Scientist: The target is a heavy metal-responsive transcriptional regulator from Actinomycetota: MLIGQLAERAGVNPKTIRYYEEIGILAAPERTHAGYRVYDESNVELVTFVKAAQRLGLRLDEIKEILAFRERGEQPCAYVRDVLRREVGEIDDRIAELQRLRDELSALDRLADAEPGPGDGDSGPCPLIGHARESPRTARTP

The starting nanobody, numbered sequentially along its chain, is: EVQLVESGGGVVQPGGSLRLSCVASRISVGFSSMAWYRQTPGNQRDWLATINFFGFLNYADSVKGRFTVSRDNAKNTVYLQMNSLRPEDTALYYCRDLWLNYWGQGTLVTVSS

Backbone model:
């Protein structure tokens, strides 16, 4: 298949494929007699592998290390486990940060409820929109 | 040496179902991309389905909605569930490891009217 078909099958643009070739993730492709780049199903798999790995948070240098195992005829089991543990740890850190933010917003919301309001004529001020005047509230779940 | 052994082929009527199995040795299916192909006499092998290194699935248009690829890492096995079979699905079916580029020997599926 040609580069346009590879790009369509892998869900990338042809520029992404050329970039992967430049940085050494893809090997130089075979060519037709007329000089066009020729790709096969293993190229589709490799491009989709790289795209999927990037979506999971792997860096291109980590992806290159994984692919180096493939070039040596090896599976990268221990290396991949180490990279995934790092990614999970980073996700856990983000969850903790988001939980802290949620707790700060909840405390701010409780402070707004305790704040002296203008009374009930205007009803339910919204402290995030206008202090002591505007009311509705509270965070909403999904 | 890496071996891939397909099984589950046989004769089935149109509209029937079969599940093919591919048992791997000396390679972990959980750290590979695994694919299914088929071949009719006089033709090239046609790609059907892939379960990639990270578990994402992809299908050829000709089998989408009828075939499902899956894997069981504990049994080191990849499956192809084939539903709504048609006479044109008659072929020799191959499992392939895309990581180290090994092929199975194939299992014959015949859909006879």
């Amino acid at each position: 298949m040609l580069i346009g078909q590879l790009a369509e099958r892998a869900g990338v643009n042809p520029k992404t494929i050329r970039y992967y070739e430049e940085i050494g993730i893809l090997a130089a492709p075979e060519r037709t007699h007329a000089g066009y780049r020729v790709y096969d199903e293993s190229n589709v798999e490799l491009v989709t592998f790289v795209k999927a790995a990037q979506r999971l948070g792997l860096r291109l240098d980590e992806i290159k290390e994984i692919l180096a195992f493939r070039e040596r005829g090896e599976q990268p089991c221990a290396y991949v486990r180490d990279v995934l543990r790092r990614e999970v740890g980073e996700i856990d850190d983000r969850i903790a940060e988001l939980q802290r933010l949620r707790d700060e917003l909840s405390a701010l919301d409780r402070l707004a409820d305790a704040e002296p309001g203008p009374g009930d004529g205007d009803s339910g001020p919204c402290p995030l929109i206008g202090h002591a005047r505007e009311s509705p509230r509270t965070a909403r779940t999904p | 040496e890496v071996q891939l052994v397909e099984s589950g082929g046989g004769v089935v009527q149109p509209g029937g179902s079969l599940r093919l199995s591919c048992v791997a040795s000396r390679i972990s299916v959980g750290f590979s991309s695994m694919a299914w192909y088929r071949q009719t006499p006089g033709n090239q092998r046609d790609w059907l389905a892939t379960i990639n290194f990270f578990g994402f699935l992809n299908y050829a248009d000709s089998v989408k909605g009828r075939f499902t690829v899956s894997r069981d890492n504990a049994k080191n096995t990849v499956y192809l569930q084939m539903n709504s079979l048609r006479p044109e699905d008659t072929a020799l079916y191959y499992c392939r490891d895309l990581w180290l580029n090994y092929w199975g020997q194939g299992t014959l599926v015949t859909v006879s009217s």

Colleague: All structures and binding outcomes here come from computation, not measurement.

Scientist: What does F31Q+L98D do?

Colleague: It is a far poorer predicted binder than the starting design, which remains our reference. The binder's Phe31, in CDR1, lies against the target's Cys77, Val80 and Arg81, while Leu98, in CDR3, rests on the target's Glu45. The variant cannot be placed reliably. Losing hydrophobic surface and putting an aspartate near a glutamate could both hurt, but their effects cannot be separated.

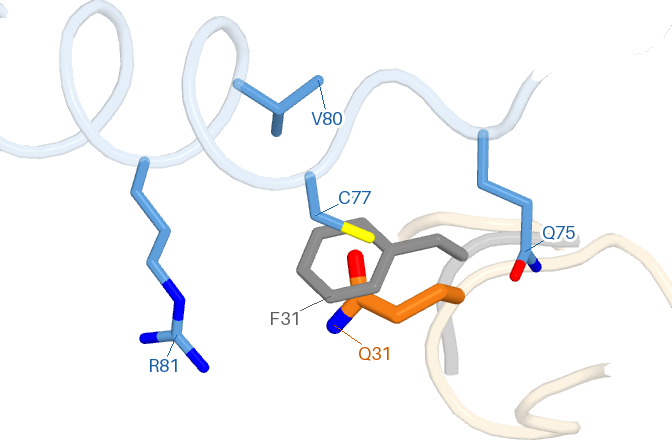
F31Q beside the target's Gln75, Cys77, Val80 and Arg81, with the old side chain gray, the new one orange and target residues blue. Dashes in these pictures mark polar contacts in a single prediction; only those that persist from model to model count as bonds in the text.

Scientist: How about L100H?

Colleague: Predicted affinity is much lower. Leu100, in CDR3, covers Gly73 in a target loop, and with histidine the binding position becomes uncertain. A nonpolar side chain may suit that exposed backbone better, though so small a contact hardly explains the size of the loss.

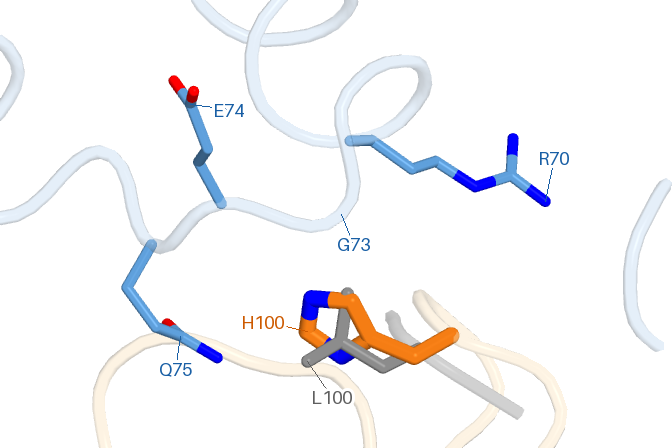
L100H with the target's Arg70, Gly73, Glu74 and Gln75.

Scientist: And S32L+F53L?

Colleague: That is expected to be a weaker binder, with no dependable placement. Ser32, in CDR1, only grazes the target's Gln75, but Phe53, in CDR2, meets the target's Phe49, Pro76 and Val80. Leucine may cover that hydrophobic patch less well than a ring, or the added bulk at 32 may interfere.

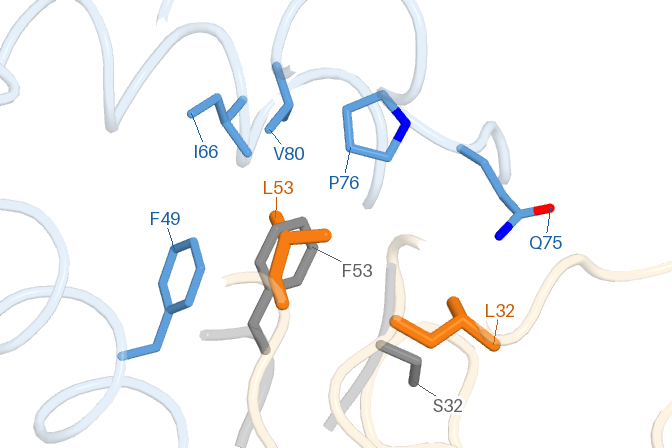
S32L+F53L with the target's Phe49, Ile66, Gln75, Pro76 and Val80.

Scientist: What happens with I27P?

Colleague: The modelled interaction gets much weaker. Ile27, in CDR1, leans on the target's Gln75, and the proline variant has no trustworthy docking position. Proline restricts the backbone and offers a different surface, so it may disturb both that contact and the loop around it.

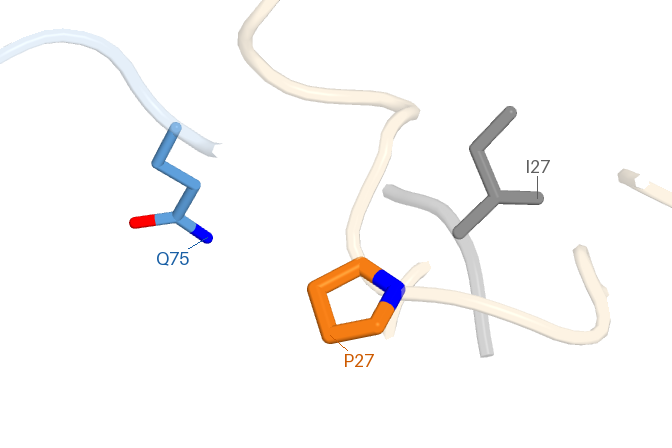
I27P beside the target's Gln75.

Scientist: What about S28Q+L98F?

Colleague: This variant is predicted to bind more tightly and becomes the reference. In CDR1, Gln28 keeps the backbone hydrogen bond that serine makes to the target's Gln75. Phe98 retains leucine's Glu45 contact and backbone bond to the target's Arg70, and also reaches the target's Ser42, which gains a hydrogen bond from the binder's Arg96. The broader ring plausibly covers more of that helix, though either mutation could contribute.

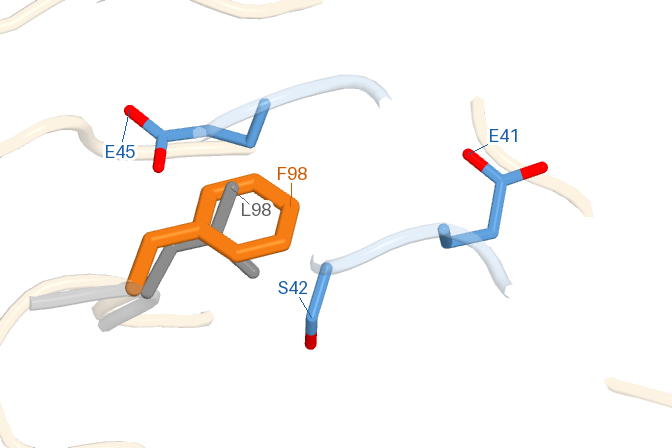
L98F with the target's Glu41, Ser42 and Glu45.

Scientist: Where does F54W+N58L take us?

Colleague: It is a better predicted binder, so both CDR2 mutations carry forward. Phe54 sits among the target's Phe49, Ala52, Ala53, Leu56 and Leu58. Tryptophan keeps those neighbors, reaches the target's Ile66 and hydrogen bonds to the backbone of Phe49, as its ring NH allows. The binder's Asn58 has no consistent partner, whereas leucine there meets the target's Thr48. The added nonpolar contact may outweigh the loss of the Arg96 bond to Ser42.

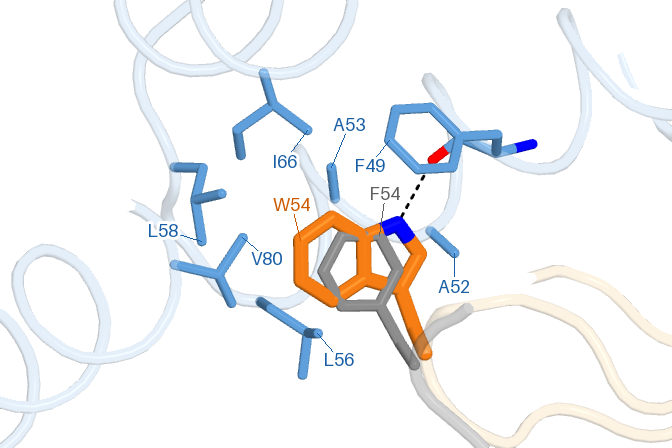
F54W with the target's Phe49, Ala52, Ala53, Leu56, Leu58, Ile66 and Val80.

Scientist: What comes of N52G?

Colleague: Predicted affinity is higher, making this the new reference. Asn52, in CDR2, merely brushes the target's Thr48 and Ala52, and glycine makes no lasting contact. The gains appear elsewhere: the binder's Trp54 reaches Val80, Phe56 reaches Thr48, and framework Trp47 meets the target's Glu41. Removing the side chain probably gives these rings room or flexibility to settle closer.

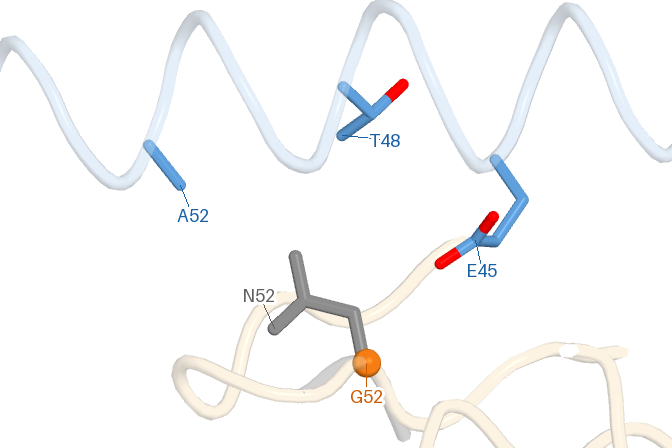
N52G with the target's Glu45, Thr48 and Ala52.

Scientist: How does I27Y fare?

Colleague: It is predicted to bind far more weakly than the reference. Tyrosine scarcely reaches Gln75, and the nanobody shifts, losing the bond from Gln28 to Gln75, the contact of Phe31 with Val80, and the bond from its Ser33 to Glu45. The binder's Tyr37 bonds to Glu45 instead, but its Asp46 comes near the like-charged Glu41. The large ring apparently cannot sit as isoleucine does.

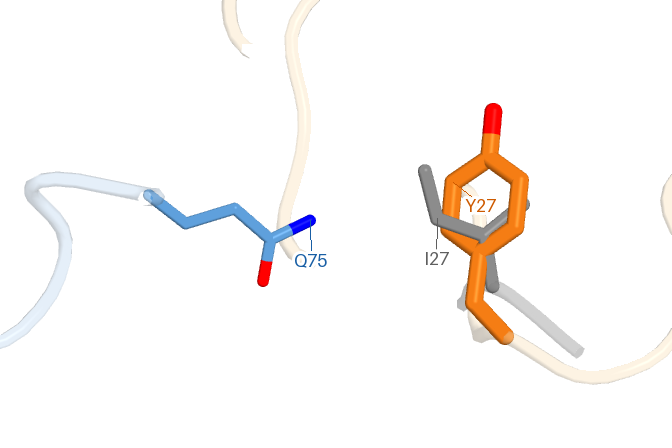
I27Y and the target's Gln75, with the old binder superimposed on the new pose.

Scientist: And I27N+F56V?

Colleague: The pair gives a much poorer predicted binder. Asn27 keeps only a faint contact with Gln75. In CDR2, Phe56 spans the target's Thr48, Phe49 and Ala52, while valine reaches just Thr48. Both mutations give up nonpolar surface, so either could be responsible.

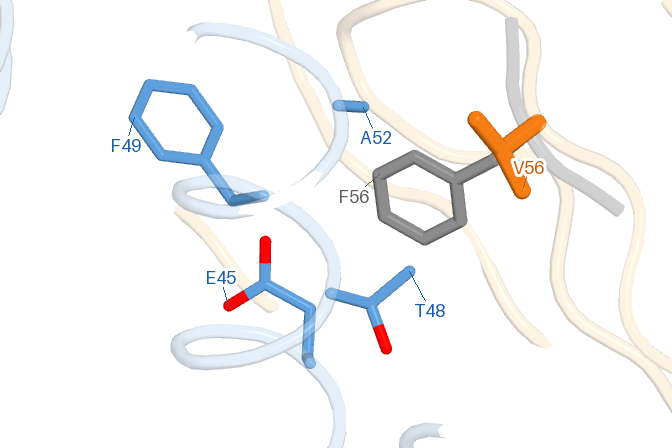
F56V with the target's Glu45, Thr48, Phe49 and Ala52.

Scientist: What is the result of F98Q+W99F?

Colleague: Predicted affinity falls sharply, and no reliable complex emerges. In the reference, Phe98 lies across Glu41, Ser42 and Glu45. Trp99, also in CDR3, contacts the target's Phe49, Ile66, Arg70, Gln75 and Pro76 and hydrogen bonds to the backbone of its Glu74. Phenylalanine lacks tryptophan's reach and ring NH, and glutamine lacks a broad nonpolar face, so both are plausible causes.

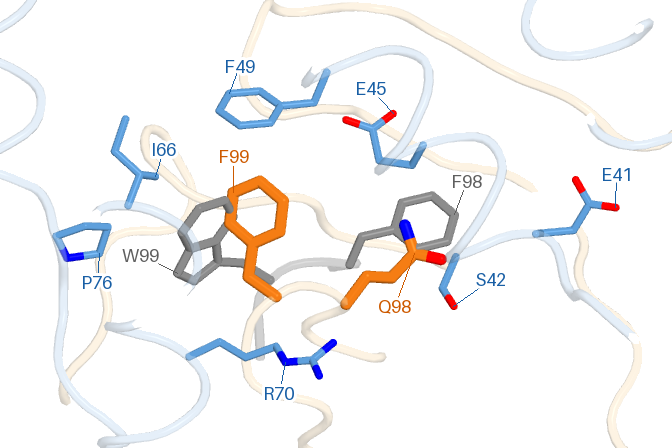
F98Q+W99F with the target's Glu41, Ser42, Glu45, Phe49, Ile66, Arg70 and Pro76.

Scientist: How about F53V+R96S?

Colleague: We expect a far weaker binder, and its position on the target is unresolved. Valine is probably too short to replace Phe53 against Phe49, Pro76 and Val80. Serine removes the long, positive Arg96 from CDR3, whose bond to Ser42 is present again in the current reference. Both variants lacking the ring at 53 do worse, but each carries another mutation.

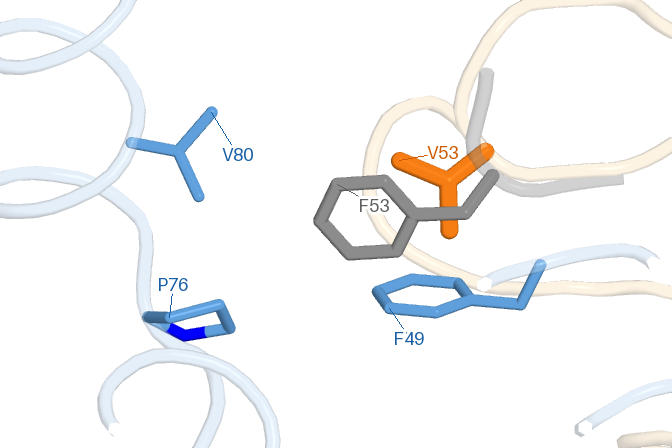
F53V with the target's Phe49, Pro76 and Val80, the variant superimposed on the earlier design's pose.

Scientist: What does I27V+S33T do?

Colleague: The modelled interaction gets far weaker, although each mutation changes only one carbon. Val27 hardly reaches Gln75, and Thr33, in CDR1, loses serine's hydrogen bond and contact with Glu45. The nanobody shifts much as with I27Y, and both Gln28 and Phe31 lose their backbone bonds to Gln75. These positions seem to need a precise fit, though I cannot say which drives the loss.

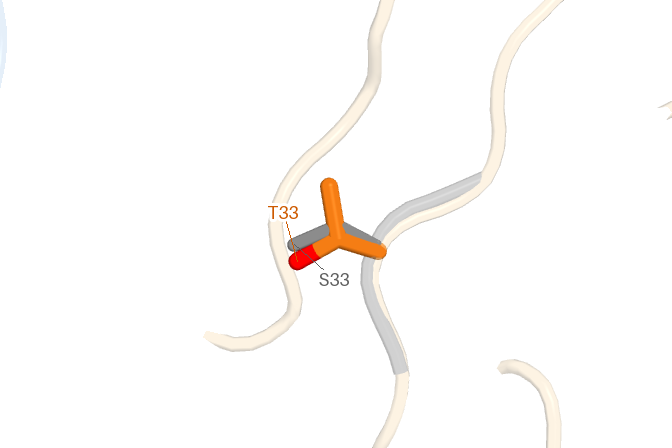
S33T with the old binder superimposed on the new pose and no target residue near enough to show.

Scientist: And F98N?

Colleague: Predicted affinity is far lower, with no credible binding position. This single mutation shows that Phe98 matters. Its neighbors Glu41, Ser42 and Glu45 are polar, yet every variant with a polar residue at 98 fares badly. The ring probably supplies coverage of that helix, including the glutamates' carbon chains, that asparagine cannot.

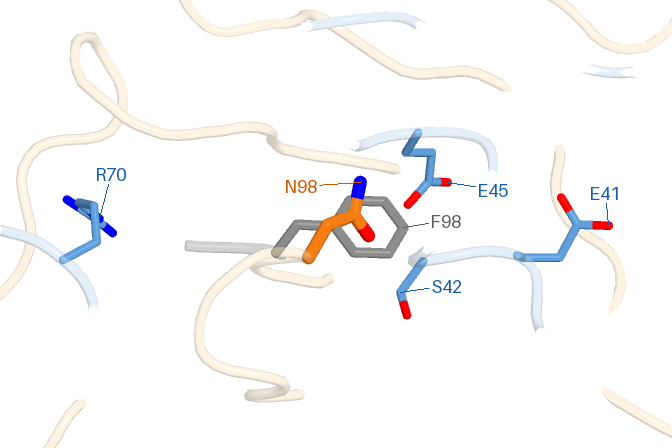
F98N with the target's Glu41, Ser42, Glu45 and Arg70.

Scientist: What about the reversion W54F?

Colleague: Predicted affinity is about the same, and the reference keeps tryptophan. Phenylalanine gives up the hydrogen bond and the contacts with Ala52, Ile66 and Val80, but still touches the target's Phe49, Ala53, Leu56 and Leu58. Those shared contacts seem sufficient. N58L may therefore have contributed to the earlier gain, although Gly52 has since changed the surroundings.

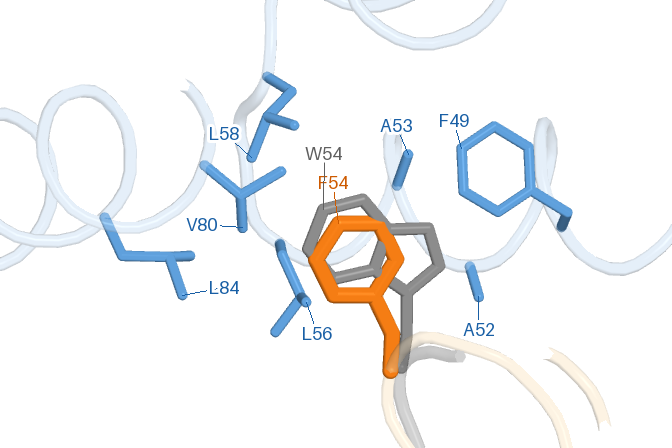
W54F with the target's Phe49, Ala52, Ala53, Leu56, Leu58, Val80 and Leu84.

Scientist: How does F31M turn out?

Colleague: It is predicted to bind much more weakly. Methionine keeps the Cys77 contact but loses Val80 and the backbone bond to Gln75. The nanobody shifts, Ile27 and Gln28 let go of Gln75, and Ser33 loses its bond to Glu45. Hydrophobicity alone appears insufficient, and the rigid ring may hold CDR1 in place.

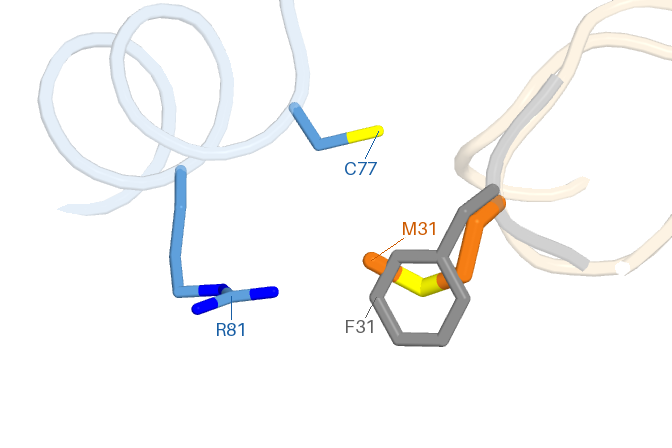
F31M with the target's Cys77 and Arg81, the old binder superimposed on the new pose.

Scientist: And S33D?

Colleague: This is a far poorer predicted binder. Serine's hydroxyl bonds to Glu45, whereas aspartate loses that partner and only skims Phe49. Charge repulsion is a likely cause, and since threonine also loses the bond in its variant, size may matter too.

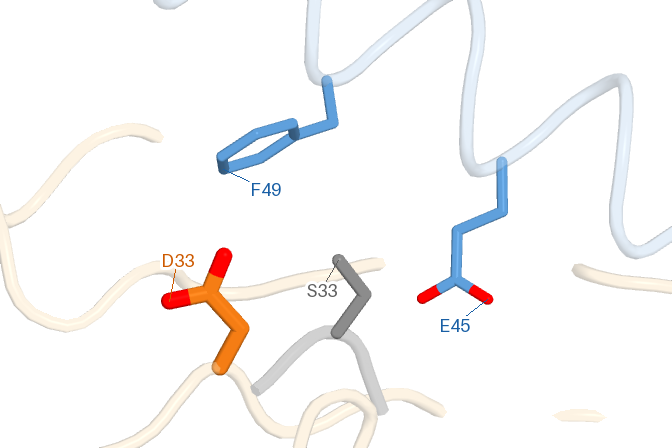
S33D with the target's Glu45 and Phe49.

Scientist: Which design is best overall?

Colleague: The one carrying S28Q+N52G+F54W+N58L+L98F. It is a far better predicted binder than the start, with a confidently modelled interface: EVQLVESGGGVVQPGGSLRLSCVASRIQVGFSSMAWYRQTPGNQRDWLATIGFWGFLLYADSVKGRFTVSRDNAKNTVYLQMNSLRPEDTALYYCRDFWLNYWGQGTLVTVSS

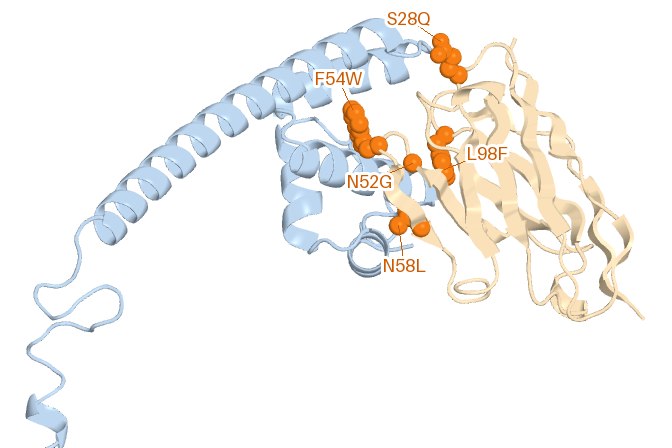
The whole final complex, with the target pale blue, the binder pale orange and the side chains that differ from the start as orange spheres.

Scientist: So what does this target want from a binder?

Colleague: The predictions favor aromatic rings on the hydrophobic surface around its Phe49, Pro76 and Val80. On the binder, that means Phe31, Phe53, Phe56 and Trp99, with tryptophan or phenylalanine at 54, though the evidence for 53, 56 and 99 comes from paired mutations. Glycine at 52 appears to let nearby rings settle, and leucine at 58 adds contact with the target's Thr48.

Along the target's acidic helix, they favor Phe98 for coverage, a small hydroxyl at 33 for Glu45, and probably Arg96 for Ser42. Against the target's loop, they favor Ile27 and Leu100, with backbone bonds from binder positions 28 and 31 to Gln75. They disfavor negative charge near Glu45, polar replacements at 98, and reshaping the CDR1 side chains at 27, 31 and 33, even conservatively.